Nanobody variants against an anaerobic benzoate catabolism transcriptional regulator

The target is an anaerobic benzoate catabolism transcriptional regulator from Bacillota, and the sequence used here may cover just one of its domains.

Target sequence: MKSTVKKSVKKNTKTSAQNRKAKVDTDSYGKIIKDLRIECGLTQSKVAEALGVTPGYISNVENNRASMSLKILIYYAKLTGRTLDDIVGLLEPSYTQDSLDKKISHLTSAMTPAEKKRLIKMIELMR

Starting binder, a nanobody (VHH) of 122 residues: QVQLQESGGGLVQPGGSLRLSCAASGFTSPVGRMSWVRQAPGEGREWVSAILLLIGYTSYADSVKGRFTIARDNVKNTLYLLMDSLKSDDTAVYYCARTQPGEDDSNIELIWGQGTQVTVSS

Folding the sequences together gives this model.
Amino acid sequence: MKSTVKKSVKKNTKTSAQNRKAKVDTDSYGKIIKDLRIECGLTQSKVAEALGVTPGYISNVENNRASMSLKILIYYAKLTGRTLDDIVGLLEPSYTQDSLDKKISHLTSAMTPAEKKRLIKMIELMR
Amino acid sequence: QVQLQESGGGLVQPGGSLRLSCAASGFTSPVGRMSWVRQAPGEGREWVSAILLLIGYTSYADSVKGRFTIARDNVKNTLYLLMDSLKSDDTAVYYCARTQPGEDDSNIELIWGQGTQVTVSS
């Protein structure tokens, strides 16, 4: 069924990196958590209900005013049929890159020099 | 402003194949759930398949698993439904739908296309 939704008029001025908190990383995570909610077709209230928190807490996480929790990550992993690695890779693309680099290193570790030369040529042709 | 336009429907024999397309335009967010939903004559709407645009997860109704494939082309902003081994029971109007954020960020809006007719008959 359709819902009628009014546009938010609030200006989202970034609170800026100048207000850094020790070891709390709030950059862009909230947007991705919101994107996951949109992907799942859920309102903030429905997510809050499922997690036993308030809609205000969900809003604060999505707007980088509160730290997200592992419980949120597990919730979306279960709901989307993905692993935690998949969800973490959306938040930190470098995590996925590092994991793939390790897998490539493992797969190539037993290759002969001739096999490695062939692989390098194939990779160069793909570019 | 946002639009979904389906195409590719038609008349096909049982056991045949068909590819439906859903062209999306005007969407400012690259994320959301895109779905195929069908409605047979005199019936309610039945969900067929969906893809999550951000994470790529696909899902299918039991009635179409193994016969239908959902896919997308991000360059063309087009969703496809590849239908194989079609049966008379697949006769329906097929609709494309996509979620987007509502005007209130706490909410969800569902956008529908106008539908394309698929008829499976000898």
């Amino acid at each position: 069924m359709k819902s009628t939704v009014k546009k938010s008029v609030k200006k989202n001025t970034k609170t800026s990196a100048q207000n850094r908190k020790a070891k709390v990383d709030t950059d862009s995570y909230g947007k991705i958590i919101k994107d996951l909610r949109i992907e799942c077709g859920l309102t903030q209230s429905k997510v809050a209900e499922a997690l036993g928190v308030t809609p205000g807490y969900i809003s604060n996480v999505e707007n980088n005013r509160a730290s997200m929790s592992l419980k949120i990550l597990i919730y979306y992993a279960k709901l989307t049929g993905r692993t935690l690695d998949d969800i973490v890779g959306l938040l930190e693309p470098s995590y996925t890159q590092d994991s793939l680099d390790k897998k490539i290193s493992h797969l190539t570790s037993a290759m002969t020099p001739a096999e490695k030369k062939r692989l390098i040529k194939m990779i160069e042709l793909m570019r | 402003q946002v639009q979904l336009q389906e195409s590719g429907g038609g008349l096909v024999q049982p056991g045949g194949s068909l590819r439906l397309s859903c062209a999306a335009s005007g969407f400012t967010s690259p994320v959301g759930r895109m779905s195929w939903v069908r409605q047979a004559p005199g019936e309610g709407r039945e969900w067929v398949s969906a893809i999550l645009l951000l994470i790529g997860y696909t899902s299918y109704a039991d009635s179409v698993k193994g016969r239908f494939t959902i896919a997308r082309d991000n360059v063309k902003n087009t969703l496809y439904l590849l239908m194989d081994s079609l049966k008379s029971d697949d006769t329906a109007v097929y609709y494309c739908a996509r979620t987007q954020p509502g005007e209130d960020d706490s909410n969800i809006e569902l956008i529908w296309g106008q539908g394309t007719q698929v008829t499976v008959s000898s």

The site on the target centres on a helical stretch from Lys31 to Cys40 and the loop leading from it to Gln44, together with Thr80, Gly81, Arg82 and Leu90. Residues are numbered sequentially along each chain, not by an antibody scheme. All structures and outcomes here are computed predictions, and none has been tested by experiment.

Every swap is in the binder. Each design is made from the current lead and compared with it, beginning with the starting nanobody.

1. Ile108→Val, in CDR3. According to the prediction, this variant binds the target far better than the starting nanobody. The Ile108 version cannot be placed on the target with confidence, whereas Val108 rests against target Ile38, Gly41 and Leu42, where the helix gives way to the loop. Both side chains are branched and nonpolar, and valine is only one carbon smaller, so the gain may come from a better fit in shape. This design becomes the current lead.

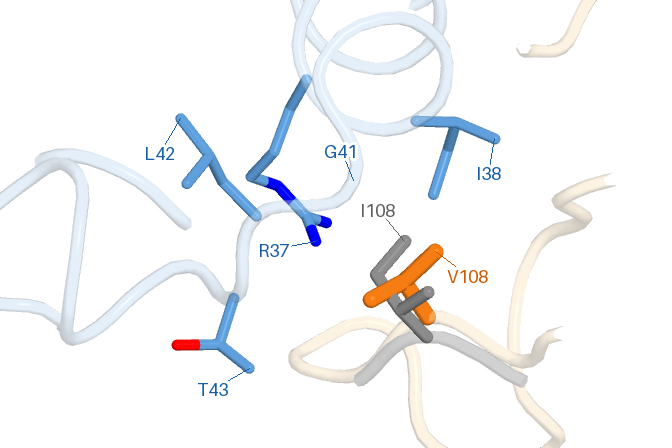
Ile108→Val, with the old side chain in gray, the new one in orange, and target residues including Ile38, Gly41 and Leu42 in blue. Dashes in these pictures mark polar contacts in a single prediction; the text follows the consensus of the predictions, so the two can differ.

2. Leu54→Asn and Tyr57→Gln, applied together in CDR2, yield a looser predicted binder. Leu54 lies against target Asp35, Leu36, Glu39 and Leu90, while Asn54 keeps only the contact and backbone hydrogen bond with Glu39. Gln57 stays on target Thr80, as the tyrosine does, and adds a hydrogen bond to its backbone. Binder Gly32 also loses its backbone bond to Glu39. Reduced nonpolar contact at position 54 is a plausible cause, though the swaps are not separated. The current lead stays.

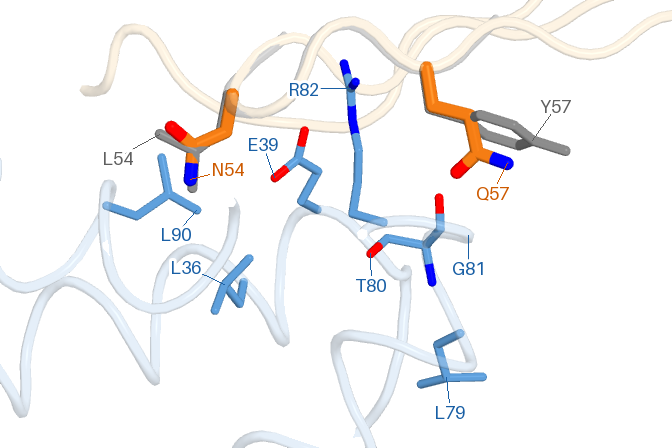
Leu54→Asn and Tyr57→Gln, with target Leu36, Glu39, Thr80 and Leu90.

3. Leu53→Asn in CDR2 with Ser106→Tyr in CDR3 reads as a large loss for predicted binding. In the current lead, Leu53 bonds through its backbone to target Glu39. Ser106 makes a backbone hydrogen bond to target Arg37 and lies against Gln44, pairing with it backbone to backbone. The variant has no reliable placement. A bulky ring may disturb that close approach of the chains, but Asn53 could also be responsible. Neither swap is kept.

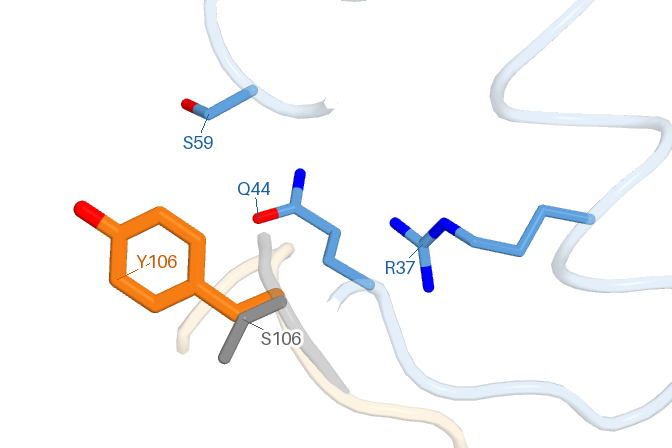
Ser106→Tyr, with target Arg37, Gln44 and Ser59.

4. For the Gln100→Gly variant in CDR3, the expectation is far worse binding. Gln100 only grazes target Ile38, yet with glycine there the binder's position becomes uncertain. The contacts do not explain so large an effect. One possibility is that glycine makes CDR3 too flexible to hold its other residues against the target. Gln100 is retained.

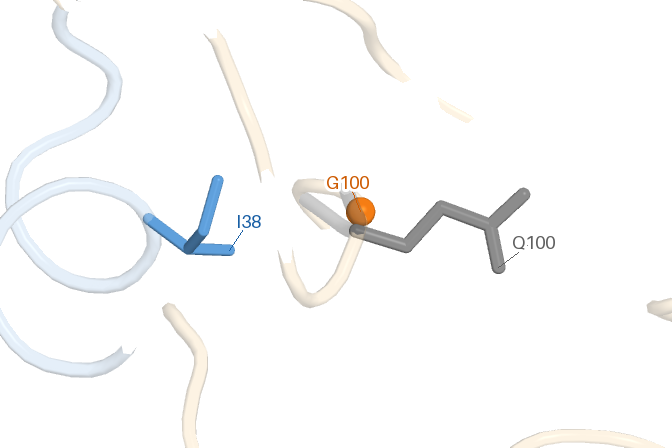
Gln100→Gly laid onto the earlier design's pose, beside target Ile38.

5. Leu53→Lys and Ile55→Ser, both in CDR2. The prediction has this variant binding worse than the current lead. Lys53 preserves the leucine's backbone bond to target Glu39. Ile55 touches target Thr80, Arg82 and Leu90 and bonds to Arg82 through its backbone, while Ser55 offers only a hydrogen bond to Arg82. Elsewhere, binder Arg33 gains contact with Glu39 and binder Gly32 loses its bond to it. A small neutral side chain at 55 may not repay the lost packing, although the lysine's share is unknown. Both swaps are dropped.

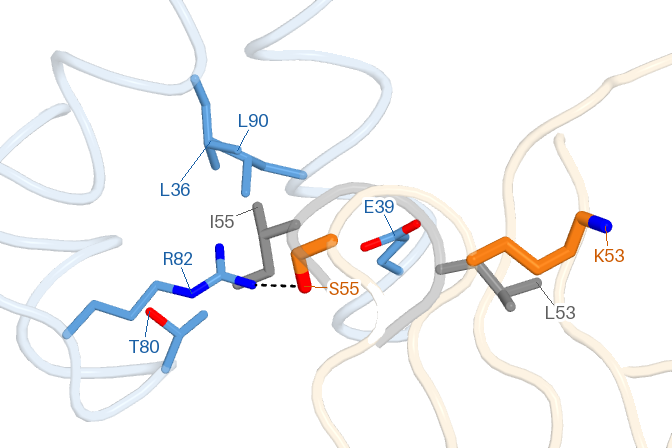
Ile55→Ser and Leu53→Lys, with target Glu39, Thr80, Arg82 and Leu90.

6. Asp105→Tyr and Ser106→Leu, applied to CDR3, yield a far looser binder in the model. Asp105 forms a salt bridge with target Lys34, and both original residues bond through their backbones to target Arg37, with Ser106 also holding Gln44. No dependable complex emerges for the variant. Tyrosine cannot replace the charge pairing, and both new side chains add bulk to a polar patch, so either swap could do the damage. The current lead is unchanged.

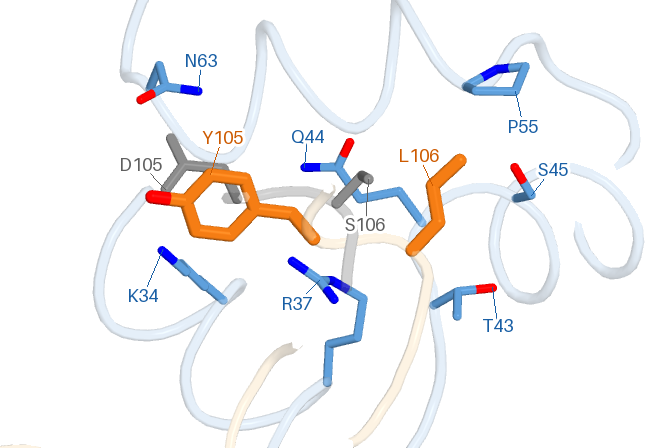
Asp105→Tyr and Ser106→Leu laid onto the earlier design's pose, with target Lys34, Arg37 and Gln44.

7. Leu52→Lys with Leu54→Asn, in CDR2, amounts to a large loss for computed binding. Leu52 sits against target Glu39 and Thr80, and Leu54 spans the neighbouring surface around target Leu36 and Leu90. With both replaced, the model cannot settle on how the proteins meet. Charged and polar groups are costly to take out of water, which may make them poor substitutes for these leucines. The design is set aside.

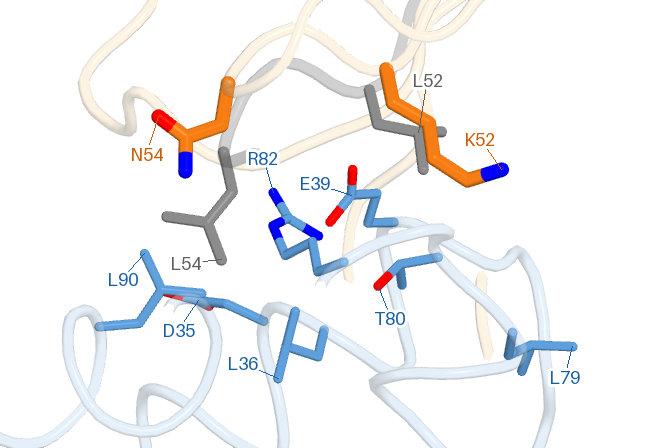
Leu54→Asn and Leu52→Lys, with target Asp35, Leu36, Glu39, Thr80 and Leu90.

8. As for Val108→Glu in CDR3, it is predicted to bind far worse. Valine's fit against target Ile38, Gly41 and Leu42 gives way to a complex too uncertain to interpret. None of those residues offers a positive charge, so a carboxylate would probably lose water there with little in return. Val108 stays in the current lead.

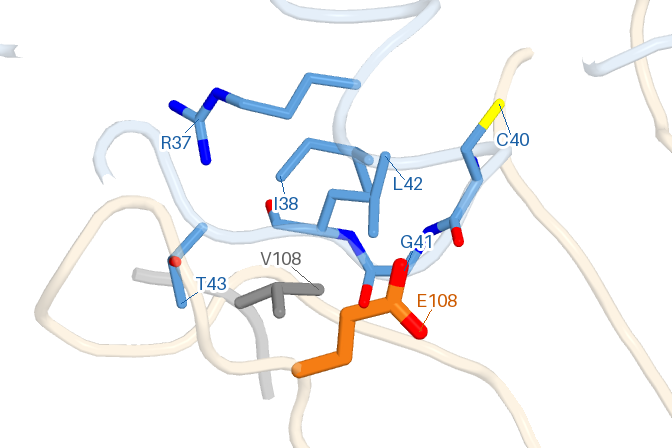
Val108→Glu laid onto the earlier design's pose, with target Ile38, Gly41 and Leu42.

9. Leu54→Met in CDR2 and Val108→Tyr in CDR3. According to the prediction, this variant binds better than the current lead. Met54 keeps the leucine's contacts with target Asp35, Leu36, Glu39 and Leu90, including the backbone bond to Glu39. Tyr108 gives up target Ile38, stays on Gly41 and Leu42, reaches Thr43, and hydrogen-bonds to the Gly41 backbone. A ring with a hydroxyl seems suited to this loop, and flexible methionine may fit the helix more comfortably, but neither swap can be credited alone. Both carry forward in the new lead.

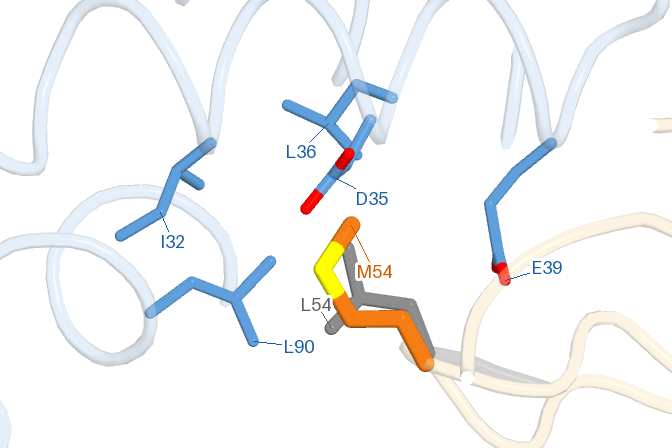
Leu54→Met, with target Ile32, Asp35, Leu36, Glu39 and Leu90.

10. Ile55→Asp, applied to CDR2, yields a tighter predicted binder. In the current lead, Ile55 touches target Leu36, Thr80 and Arg82, with backbone bonds to Glu39 and Arg82. Asp55 instead forms a salt bridge with Arg82 and contacts target Leu90, while sitting near the like charge of Glu39. Binder Gly32 and Leu53 lose their backbone bonds to Glu39, binder Val31 shifts from Glu39 to Ile38, and binder Arg33 now lies against Glu39 and bonds to its backbone. The salt bridge and rearrangement appear to outweigh the repulsion. This design becomes the current lead.

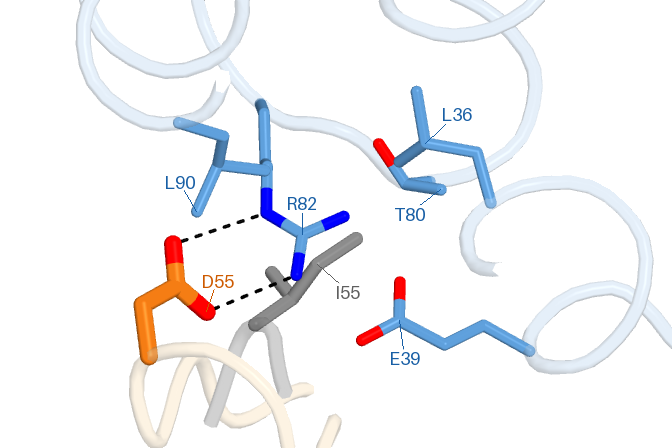
Ile55→Asp, with target Leu36, Glu39, Thr80, Arg82 and Leu90.

11. Gly32→Lys in CDR1 with Asp55→Ile in CDR2 comes out as a large loss for modelled binding. Binder Gly32 only brushes target Ile38 and Glu39, and Asp55 supplies the salt bridge to target Arg82. The variant cannot be positioned reliably. Earlier leads adopt a clear pose with Ile55, so the lysine probably contributes, perhaps by crowding a spot where glycine needs no room. Neither swap carries forward.

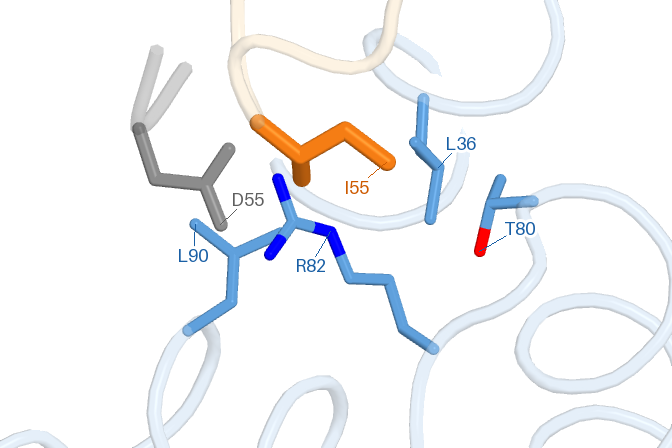
Asp55→Ile, with target Leu36, Thr80, Arg82 and Leu90.

12. With Leu52→Lys alone in CDR2, the forecast is far worse binding. Leu52 touches target Glu39, Thr80 and Arg82. Lys52 keeps Glu39 and Thr80 and bonds to the Thr80 backbone, but loses Arg82. Binder Met54 also loses its contact with target Ile32 and its bond to Glu39, and binder Tyr57 no longer rests on target Gly81. A positive charge near Arg82 may unsettle CDR2 by more than the added hydrogen bond can repay. Leu52 is kept.

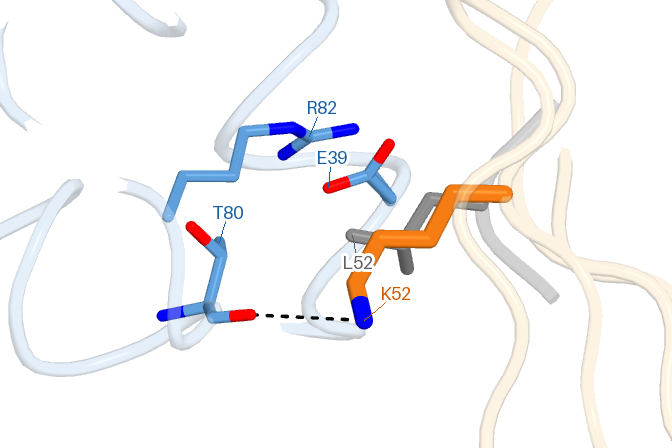
Leu52→Lys, with target Glu39, Thr80 and Arg82.

13. Tyr57→Pro, in CDR2. By the prediction, this variant binds about as well as the current lead. Tyr57 lies on target Gly81 and Arg82 and bonds to the Gly81 backbone. Pro57 retains only the Arg82 contact, and binder Val31 loses touch with target Ile38. The ring and its hydrogen bond therefore seem to add little, unless proline's rigidity offsets their loss. The current lead keeps Tyr57.

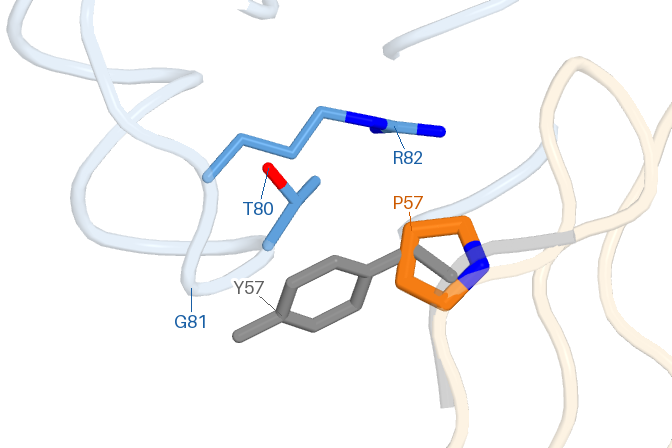
Tyr57→Pro, with target Thr80, Gly81 and Arg82.

14. Asp55→Leu, applied to CDR2, yields a far looser computed binder. The pose shifts, and Leu55 lies against target Thr80 and Arg82, with backbone bonds to Glu39 and Arg82 in place of the salt bridge. Binder Gly32 and Leu53 regain their bonds to Glu39. However, binder Arg33 loses its bond to that residue, Leu52 leaves target Arg82, and Met54 leaves target Ile32. Since aspartate also outranks isoleucine here, charge pairing seems worth more than nonpolar bulk. Asp55 stays.

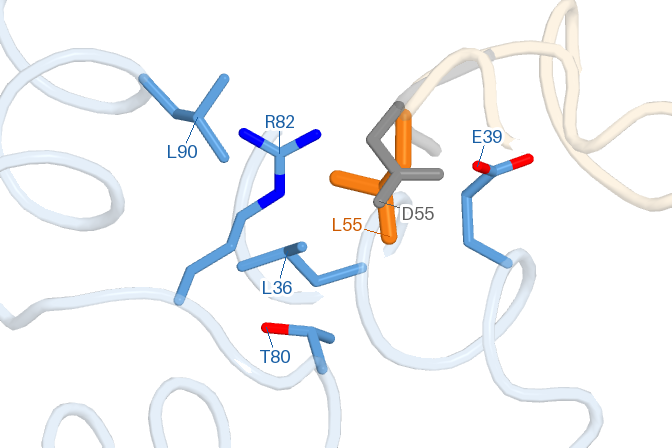
Asp55→Leu, with the old binder laid onto the new pose beside target Glu39, Thr80 and Arg82.

15. Tyr108→Leu in CDR3 is, as modelled, a large loss for binding. Tyr108 covers target Gly41, Leu42 and Thr43, and its hydrogen bond to the Gly41 backbone is one a leucine side chain cannot make. The variant finds no convincing position. That bond is unlikely to be the whole explanation, because valine supports a clear pose while isoleucine and leucine do not. Exact shape probably matters too. Tyr108 is retained.

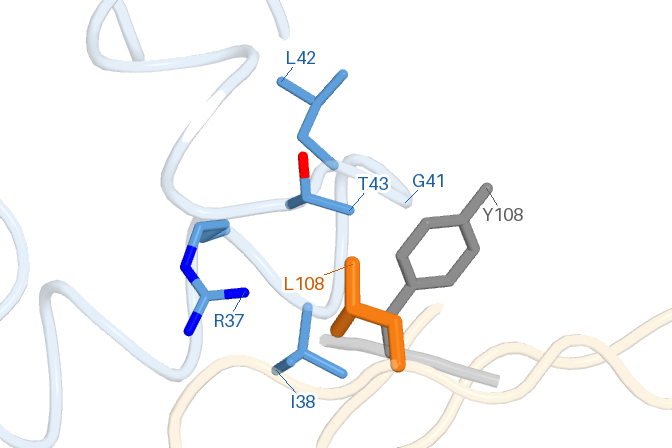
Tyr108→Leu laid onto the earlier design's pose, with target Gly41, Leu42 and Thr43.

16. For Leu52→Val in CDR2 with Ser106→Lys in CDR3, the prediction is far worse binding. The shorter Val52 reaches target Glu39 but no longer Thr80 or Arg82. Lys106 preserves the serine's interactions with target Gln44 and adds a backbone bond to Arg37. Binder Met54 loses target Ile32 and its bond to Glu39, and Asp55 loses target Leu90. The losses cluster in CDR2, which points toward the valine without clearing the lysine. The current lead stands.

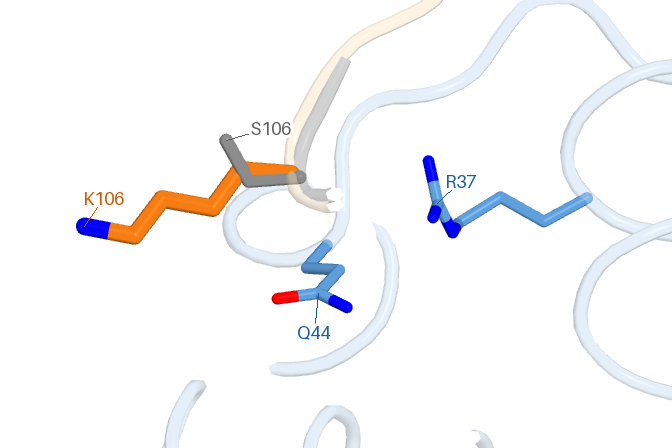
Ser106→Lys, with target Arg37 and Gln44.

The best overall is design 10, which is predicted to bind far better than the start and has a confidently modelled interface. It differs from the start by Leu54→Met, Ile55→Asp and Ile108→Tyr.

Final sequence: QVQLQESGGGLVQPGGSLRLSCAASGFTSPVGRMSWVRQAPGEGREWVSAILLMDGYTSYADSVKGRFTIARDNVKNTLYLLMDSLKSDDTAVYYCARTQPGEDDSNYELIWGQGTQVTVSS

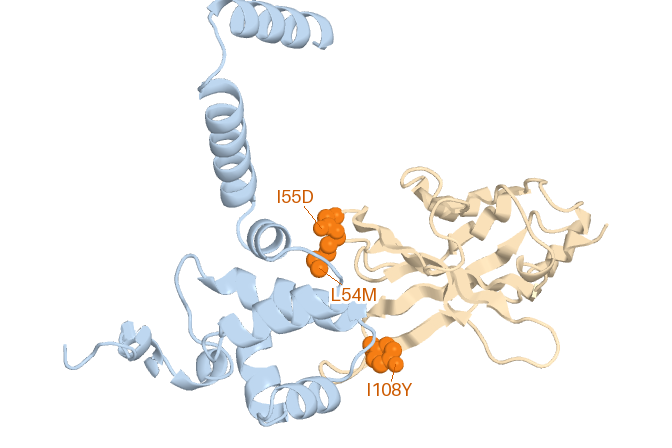
The whole final complex, with the target in pale blue, the binder in pale orange, and the side chains that differ from the start as orange spheres.

The predictions favor a binder that holds this site mainly through CDR2 and CDR3, supported by Val31 and Arg33 of CDR1 along the target helix. In CDR2, they favor leucine at 52 to reach target Thr80 and Arg82, methionine or leucine at 54 against target Leu36 and Leu90, and aspartate at 55 to pair with Arg82. Position 57 accepts tyrosine or proline.

In CDR3, the favored arrangement has Asp105 paired with target Lys34, a small Ser106 against target Gln44, and backbone bonds from Asp105 and Asn107 to target Arg37. Binder Thr99 and Pro101 engage target Ile38. Tyrosine at 108 covers the target's Gly41 loop, with valine also workable in earlier leads.

The predictions argue against lysine at 52, leucine at 55, glycine at 100, and glutamate, leucine or isoleucine at 108. They also cast doubt on lysine at 32, valine at 52, polar replacements at 53 and 54, serine at 55, and larger residues at 105 and 106, although those appear only in paired swaps.